# Fitting a nanobody to TonB, substitution by substitution

One arginine stood apart at this site on TonB. It sat on a loop, distant in sequence from the rest of the site, and the fold brought its positive charge alongside a patch of helix, strand and loop. The target was the energy transducer TonB from Rhodovastum atsumiense, and the binder was a nanobody of 120 residues.

Target sequence: MPATTPIAAPAGPSQPQAAGTPAAPPHPPADYIGRIQARLLAVKRYPAEARARGEEGTVLLRFVLAADGEVLSARVIRSSGVTSLDTEGLAMIARAAPFPPLPDELRATPLALAVPVTFSLRSR

Starting nanobody: DVQLVESGGGLVQPGGSLRLSCAASGDTFSLFMQGWYRQAPGKQRELVATIDTDGPPDYADSVKGRFTISRDNAKNTVYLQMNSLRPEDTAVYYCNAVKITGGLEMRFYWGQGTLVTVSS

Computed backbone of the complex, before any changes:
Amino acid sequence: MPATTPIAAPAGPSQPQAAGTPAAPPHPPADYIGRIQARLLAVKRYPAEARARGEEGTVLLRFVLAADGEVLSARVIRSSGVTSLDTEGLAMIARAAPFPPLPDELRATPLALAVPVTFSLRSR
Amino acid sequence: DVQLVESGGGLVQPGGSLRLSCAASGDTFSLFMQGWYRQAPGKQRELVATIDTDGPPDYADSVKGRFTISRDNAKNTVYLQMNSLRPEDTAVYYCNAVKITGGLEMRFYWGQGTLVTVSS
């Protein structure tokens, strides 16, 4: 019989995802996460144009830290729907850098974090 | 690709002044924020000053009133004027630039550093 296997893409690596689910990075200690969040809060600004328009939202940011707390990369992974709020999320990371050094148990570096930043207007 | 080159470091006596320069070259069109950091021996690199397109410059508390960051857009050059220098200002000073590309992806660029020594 003709073996017309037009494409036998090799099976992907045998069990890359079963064994190669990237070892979940060690979960950062809660006090380290709190320090990250405190740094971001301290440098947070509400963009004037967004405040004037009453615009609110949450941006989800991903950033990668070296062991010494240096930011290696950052990006928006879920937009708030408002460009100025998304840009401010990135600017917050740049202003907060460097972050505290990673705890010793996480020195396998780099550490990837996903952090939501919420912009809301308190009104009453 | 963005390349950053620092210059202006050197040896200076306490109370003296230096002006650091950071020339940016390459694809500099969309640089969003630039700044100066420093690292003293045995210490973590720390922020000194930043400048962006829409806000006033920001400074670390330890340098406010003594250091001034400025930018010459025509030369793609950022300056750090350092006055009233103290021995604790001794460090390698690094220029930093932040570029936003595509749909909100941030990239960081660093220079090689320039040494500032404040000593009598």

Every structure and effect described here came from computation, not measurement. Residues are numbered sequentially along each chain, without an antibody numbering scheme.

In the starting model, the nanobody's CDR3 loop lay along a target strand, with Leu104 and Met106 making backbone hydrogen bonds to TonB's Val76 and Ala74. Phe32 and Met33 of CDR1 rested on the target's helix, while CDR2 offered negative charge to that outlying arginine, TonB's Arg45. A script chose the substitutions, and each mutant was built on the running best and compared with it.

## Mutant 1: Leu104Val

Leu104Val, in CDR3, made the modelled interaction weaker. The leucine had rested against the target's Val76 and shared a backbone hydrogen bond with it. Valine is shorter and branches closer to the backbone, but the mutant could not be placed reliably on TonB, so there were no new contacts to explain the loss. The starting design remained the running best.

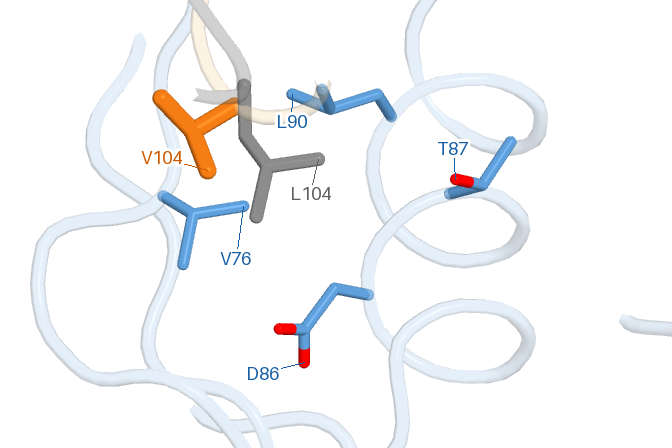
Leu104Val is shown with the old side chain in gray, the new one in orange, and target residues Val76, Asp86, Thr87 and Leu90 in blue. Here and below, any dashes link polar atoms that lie close in one sampled model; some don't hold up in repeat predictions, and the text doesn't count them.

## Mutant 2: Gly103Ser

With Gly103Ser, the modelled interaction was essentially unchanged. Serine adds a small polar side chain and restricts the backbone more than glycine does, but neither residue kept up a contact with TonB from this CDR3 position. The substitution was not kept.

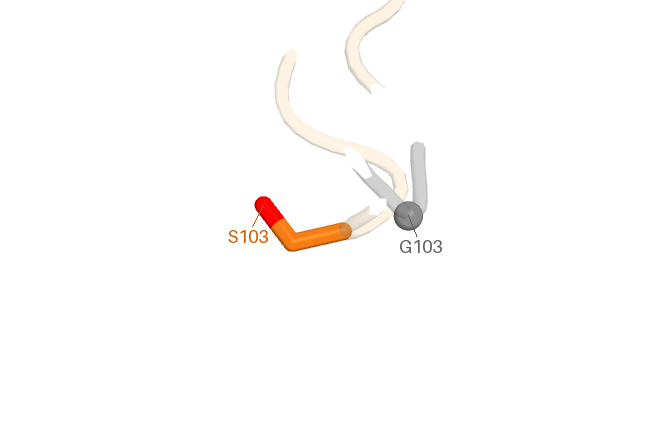
Gly103Ser is shown with no target residue near enough to draw.

## Mutant 3: Ile100Thr/Leu104Gln

The CDR3 pair Ile100Thr/Leu104Gln was computed to be unfavorable. Ile100 had leaned on the target's Leu90, and Leu104 on its Val76. With both made polar, the prediction settled on no dependable binding arrangement. Lost hydrophobic contact was a plausible cause, though neither substitution could be singled out, and both were dropped.

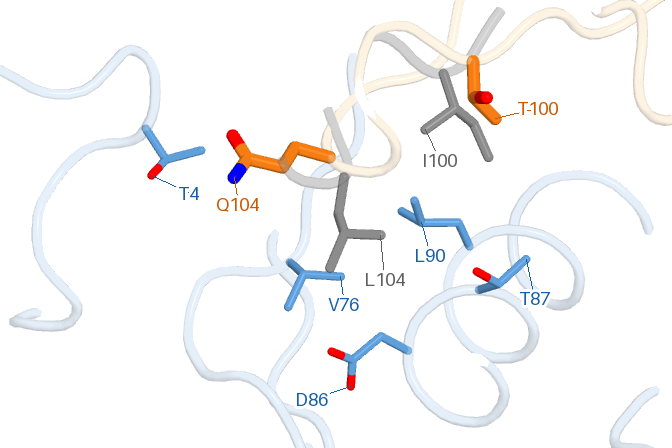
Ile100Thr/Leu104Gln is shown near target residues including Val76, Asp86, Thr87 and Leu90.

## Mutant 4: Gly103Ser/Phe108Arg

The modelled interaction got stronger with Gly103Ser/Phe108Arg. Ser103 again found no lasting partner. Farther along CDR3, Phe108 had sat against the target's Val71 and Ala94, whereas the arginine only grazed those residues, along with Glu70 and Ala97.

Such light contacts did not explain the gain, although a positive charge near the target's acidic Glu70 may have helped. Gly103Ser alone had been neutral, which pointed to the arginine or to the combination. Both substitutions entered the running best.

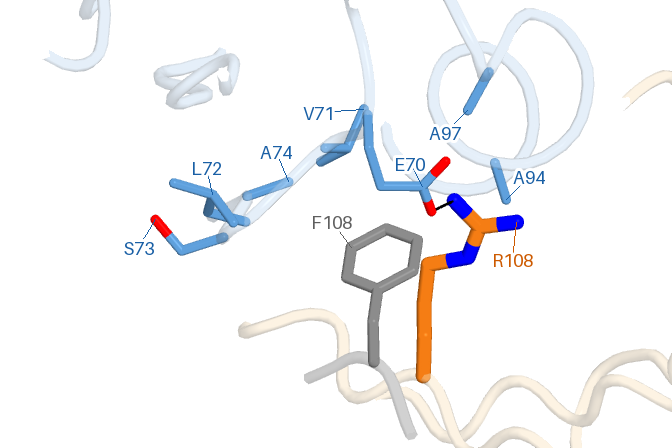
Phe108Arg is shown with target residues including Glu70, Val71, Ala94 and Ala97.

## Mutant 5: Asp52Glu

Asp52Glu, in CDR2, was computed to be favorable. The aspartate had formed a salt bridge with the target's Arg45. Glutamate kept that pairing and also reached Arg95 on the target's helix. It carries the same charge on a side chain one carbon longer, and that extra reach probably let it serve both arginines. Glu52 was carried forward.

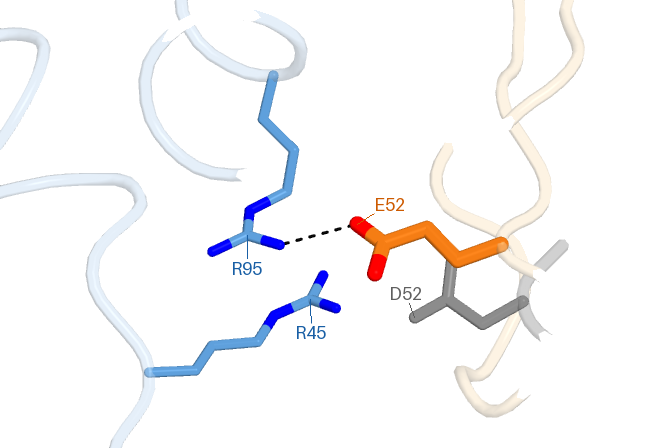
Asp52Glu is shown with the target's Arg45 and Arg95.

## Mutant 6: Met106Arg

Met106Arg left the modelled interaction much weaker. This CDR3 methionine had nestled among the target's Val71, Ala74 and Ala94 while its backbone bonded to Ala74. The arginine mutant had no trustworthy placement on TonB. Those nonpolar neighbors offered little to compensate a charge shielded from water, which was the likely problem. Met106 stayed.

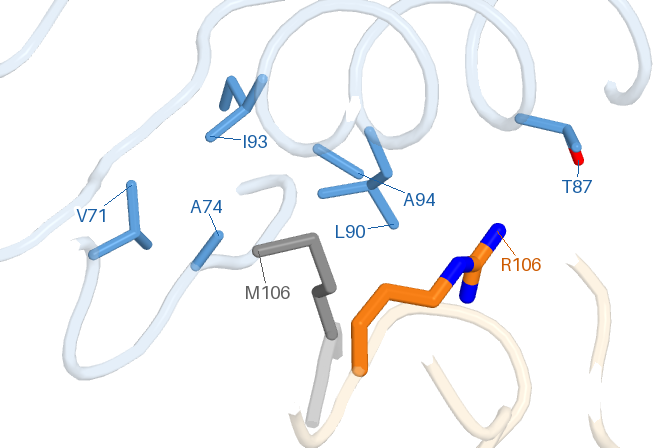
Met106Arg is shown with target residues including Val71, Ala74, Leu90, Ile93 and Ala94.

## Mutant 7: Arg108Phe

Restoring the original residue through Arg108Phe was computed to be unfavorable. Both side chains lay against the target's Val71, and in the mutant the binder's Met106 even gained contact with TonB's Leu90 and Ile93, so packing did not account for the result. The reversal did isolate position 108, however, and showed that arginine was preferred in this background, perhaps for its charge near the target's Glu70. The running best kept Arg108.

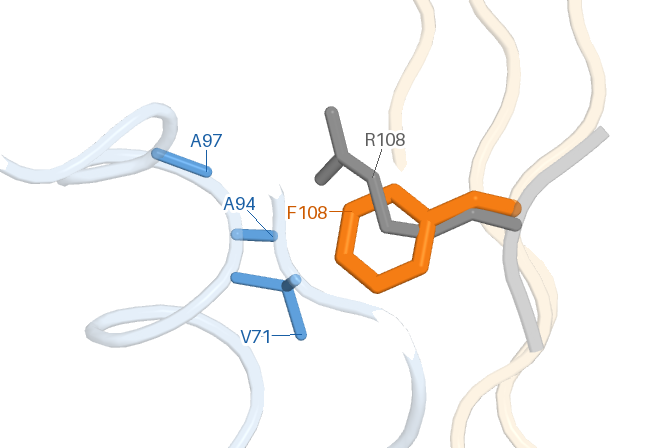
Arg108Phe is shown beside the target's Val71, Ala94 and Ala97.

## Mutant 8: Glu105Met

Glu105Met weakened the modelled interaction. Old and new side chains alike reached from CDR3 to lie against the target's Arg75, so the contact survived while the negative charge disappeared. Glutamate may have supplied a useful attraction to that arginine even without a salt bridge, and it was retained.

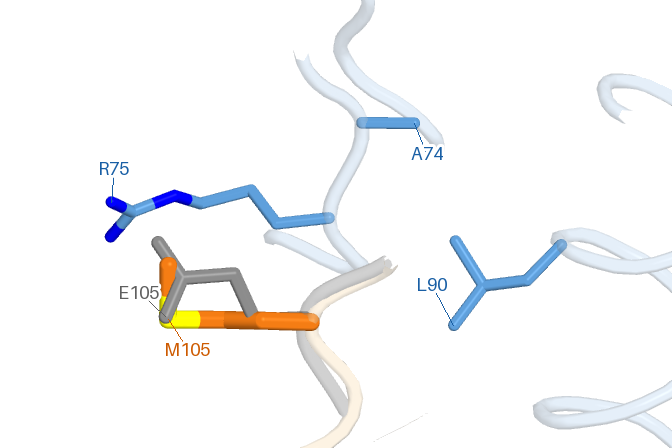
Glu105Met is shown with the target's Ala74, Arg75 and Leu90.

## Mutant 9: Met106Ser

The computed effect of Met106Ser was unfavorable. Serine preserved the backbone hydrogen bond to the target's Ala74 but gave up methionine's packing against Val71, Ala74 and Ala94. The binder's Arg108 also came away from Val71.

Elsewhere, the binder's Phe32 picked up TonB's Ala94 and Arg95, and framework residue Tyr37 formed a hydrogen bond to the target's Glu70. These gains apparently could not replace a long nonpolar side chain at position 106, and the mutant was set aside.

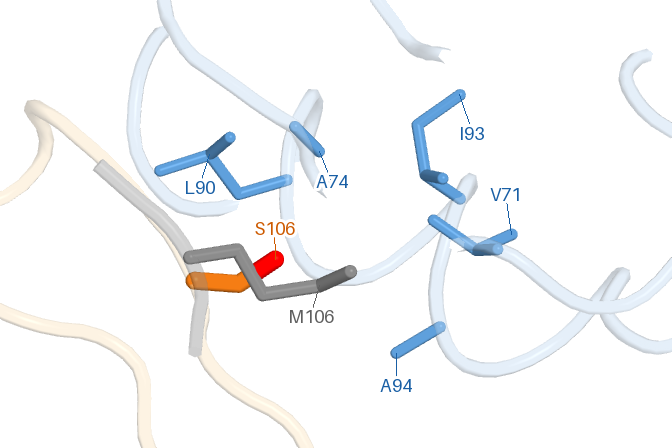
Met106Ser is shown among the target's Val71, Ala74, Leu90, Ile93 and Ala94.

## Mutant 10: Leu104Val

Leu104Val, now made alongside Glu52, Ser103 and Arg108, strengthened the modelled interaction. Valine held the backbone hydrogen bond to the target's Val76 but lost leucine's packing against Val76 and Asp86. Its CDR3 neighbors changed partners too: Ser103 gained a hydrogen bond to TonB's Thr87, Met106 settled against Leu90 and Ile93 on the same helix, and Glu105 eased away from the target's Arg75.

The smaller side chain may have let this version of the loop sit better against the helix. The same substitution had been computed to be unfavorable in the starting design, so its value depended on the surrounding sequence. Val104 joined the running best.

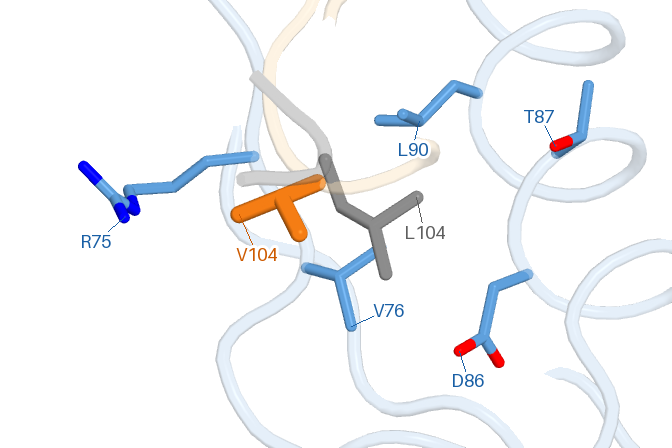
Leu104Val is shown with the target's Arg75, Val76, Asp86, Thr87 and Leu90.

## Mutant 11: Glu105Thr

Glu105Thr was computed to be strongly unfavorable. Both residues only brushed the target's Ala74, Arg75 and Leu90, while the binder's Arg108 shifted its packing from TonB's Val71 to Ala94. These modest changes did not explain so large an effect. Threonine, like methionine before it, removed a negative charge near the target's Arg75, suggesting that longer-range attraction mattered. Glu105 remained.

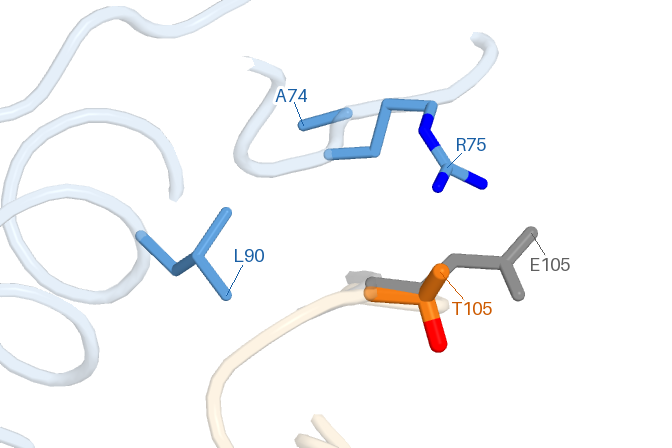
Glu105Thr is shown near the target's Ala74, Arg75 and Leu90.

## Mutant 12: Pro56Glu

The modelled interaction became far weaker with Pro56Glu. The CDR2 proline had made no consistent contact with TonB. Glutamate merely skimmed the target's Arg45, and the binder's Arg108 lost its hold on the target's Val71. Because proline constrains the backbone, it may have kept CDR2 in a useful shape, though the contacts could not establish this. The running best kept its proline.

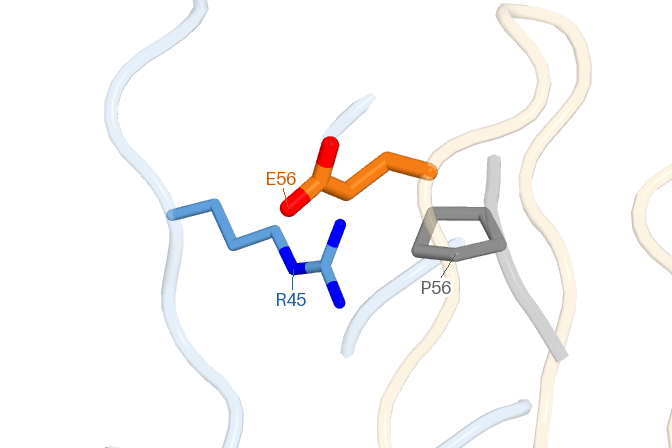
Pro56Glu is shown with the target's Arg45.

## Mutant 13: Arg108His

Arg108His sharply weakened the modelled interaction. In the running best, Arg108 now formed a salt bridge with the target's Glu70, lay against Val71 and donated a hydrogen bond to the backbone of Ala94. With histidine, the nanobody's position on TonB became uncertain. Histidine is shorter and mostly uncharged, so, like phenylalanine, it probably could not match arginine's combination of reach and charge. It was not adopted.

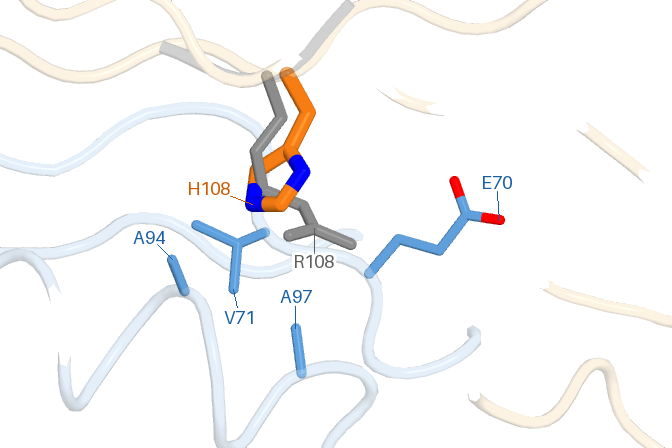
Arg108His is shown with the target's Glu70, Val71, Ala94 and Ala97.

## Mutant 14: Ile100Asp/Val104Ile

Together, Ile100Asp/Val104Ile were computed to be highly unfavorable. Ile100 had covered the target's Leu90, and Val104 had bonded to the backbone of its Val76, but the mutant gave no reliable complex to compare. Placing a charged aspartate against leucine seemed the likelier problem, although the bulkier residue at 104 could also have contributed. Neither was tested alone, and neither was kept.

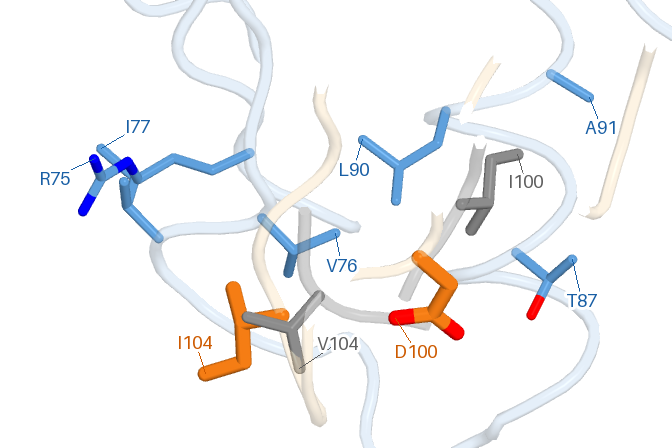
Ile100Asp/Val104Ile is shown with target residues including Val76, Thr87, Leu90 and Ala91.

## Mutant 15: Glu52Lys

Glu52Lys made the modelled interaction much weaker. Glutamate had formed salt bridges with the target's Arg45 and Arg95. Lysine still rested against Arg95, as glutamate had, but brought a positive charge close to both arginines. Attraction presumably turned into repulsion, which a new hydrogen bond from framework residue Gln44 to the backbone of TonB's Asp68 did not offset. Glu52 stayed in place.

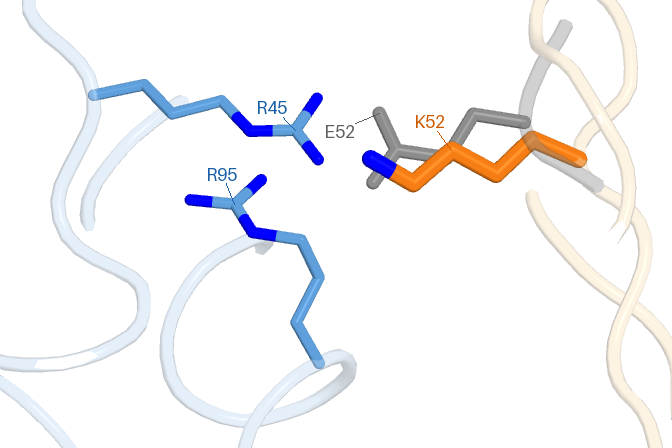
Glu52Lys is shown beside the target's Arg45 and Arg95.

## The resulting design: Asp52Glu/Gly103Ser/Leu104Val/Phe108Arg

The overall best was mutant 10. Its modelled interaction was far stronger than that of the starting nanobody, and its interface was predicted with moderate confidence.

Final sequence: DVQLVESGGGLVQPGGSLRLSCAASGDTFSLFMQGWYRQAPGKQRELVATIETDGPPDYADSVKGRFTISRDNAKNTVYLQMNSLRPEDTAVYYCNAVKITGSVEMRRYWGQGTLVTVSS

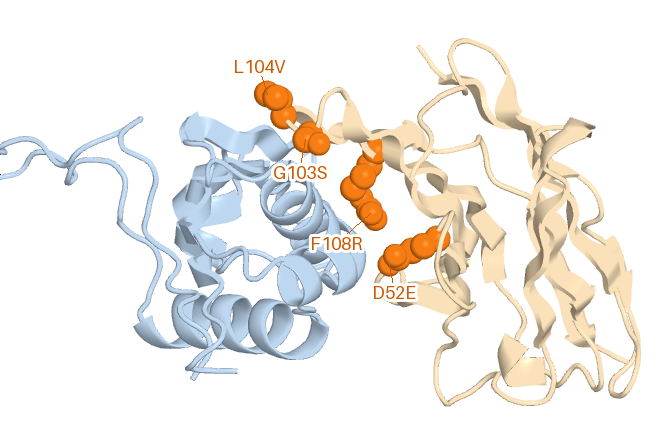
The whole final complex is shown with TonB in pale blue, the nanobody in pale orange, and the side chains changed by Asp52Glu/Gly103Ser/Leu104Val/Phe108Arg as orange spheres.

## What this target wants from a binder

The predictions favored a CDR3 that paired its backbone with TonB's Ala74 and Val76 and laid nonpolar side chains against the helix. Met106 was central, covering the target's Ala74, Leu90, Ile93 and Ala94, and neither serine nor arginine could stand in for it. Ile100 also met the target's Leu90, though its polar replacements were tested only in pairs. Valine at 104 was favored only in the later background, where Ser103 could bond to the target's Thr87. The binder's Phe32, Met33 and Tyr37 added packing but were never varied.

Around that center, the predictions favored complementary charges on long side chains: glutamate at 52 for TonB's Arg45 and Arg95, arginine at 108 for its Glu70, and glutamate at 105 near its Arg75. They argued against removing or reversing those charges, putting a charge into the nonpolar center, or trading the binder's Pro56 for an acid simply because a target arginine lay nearby.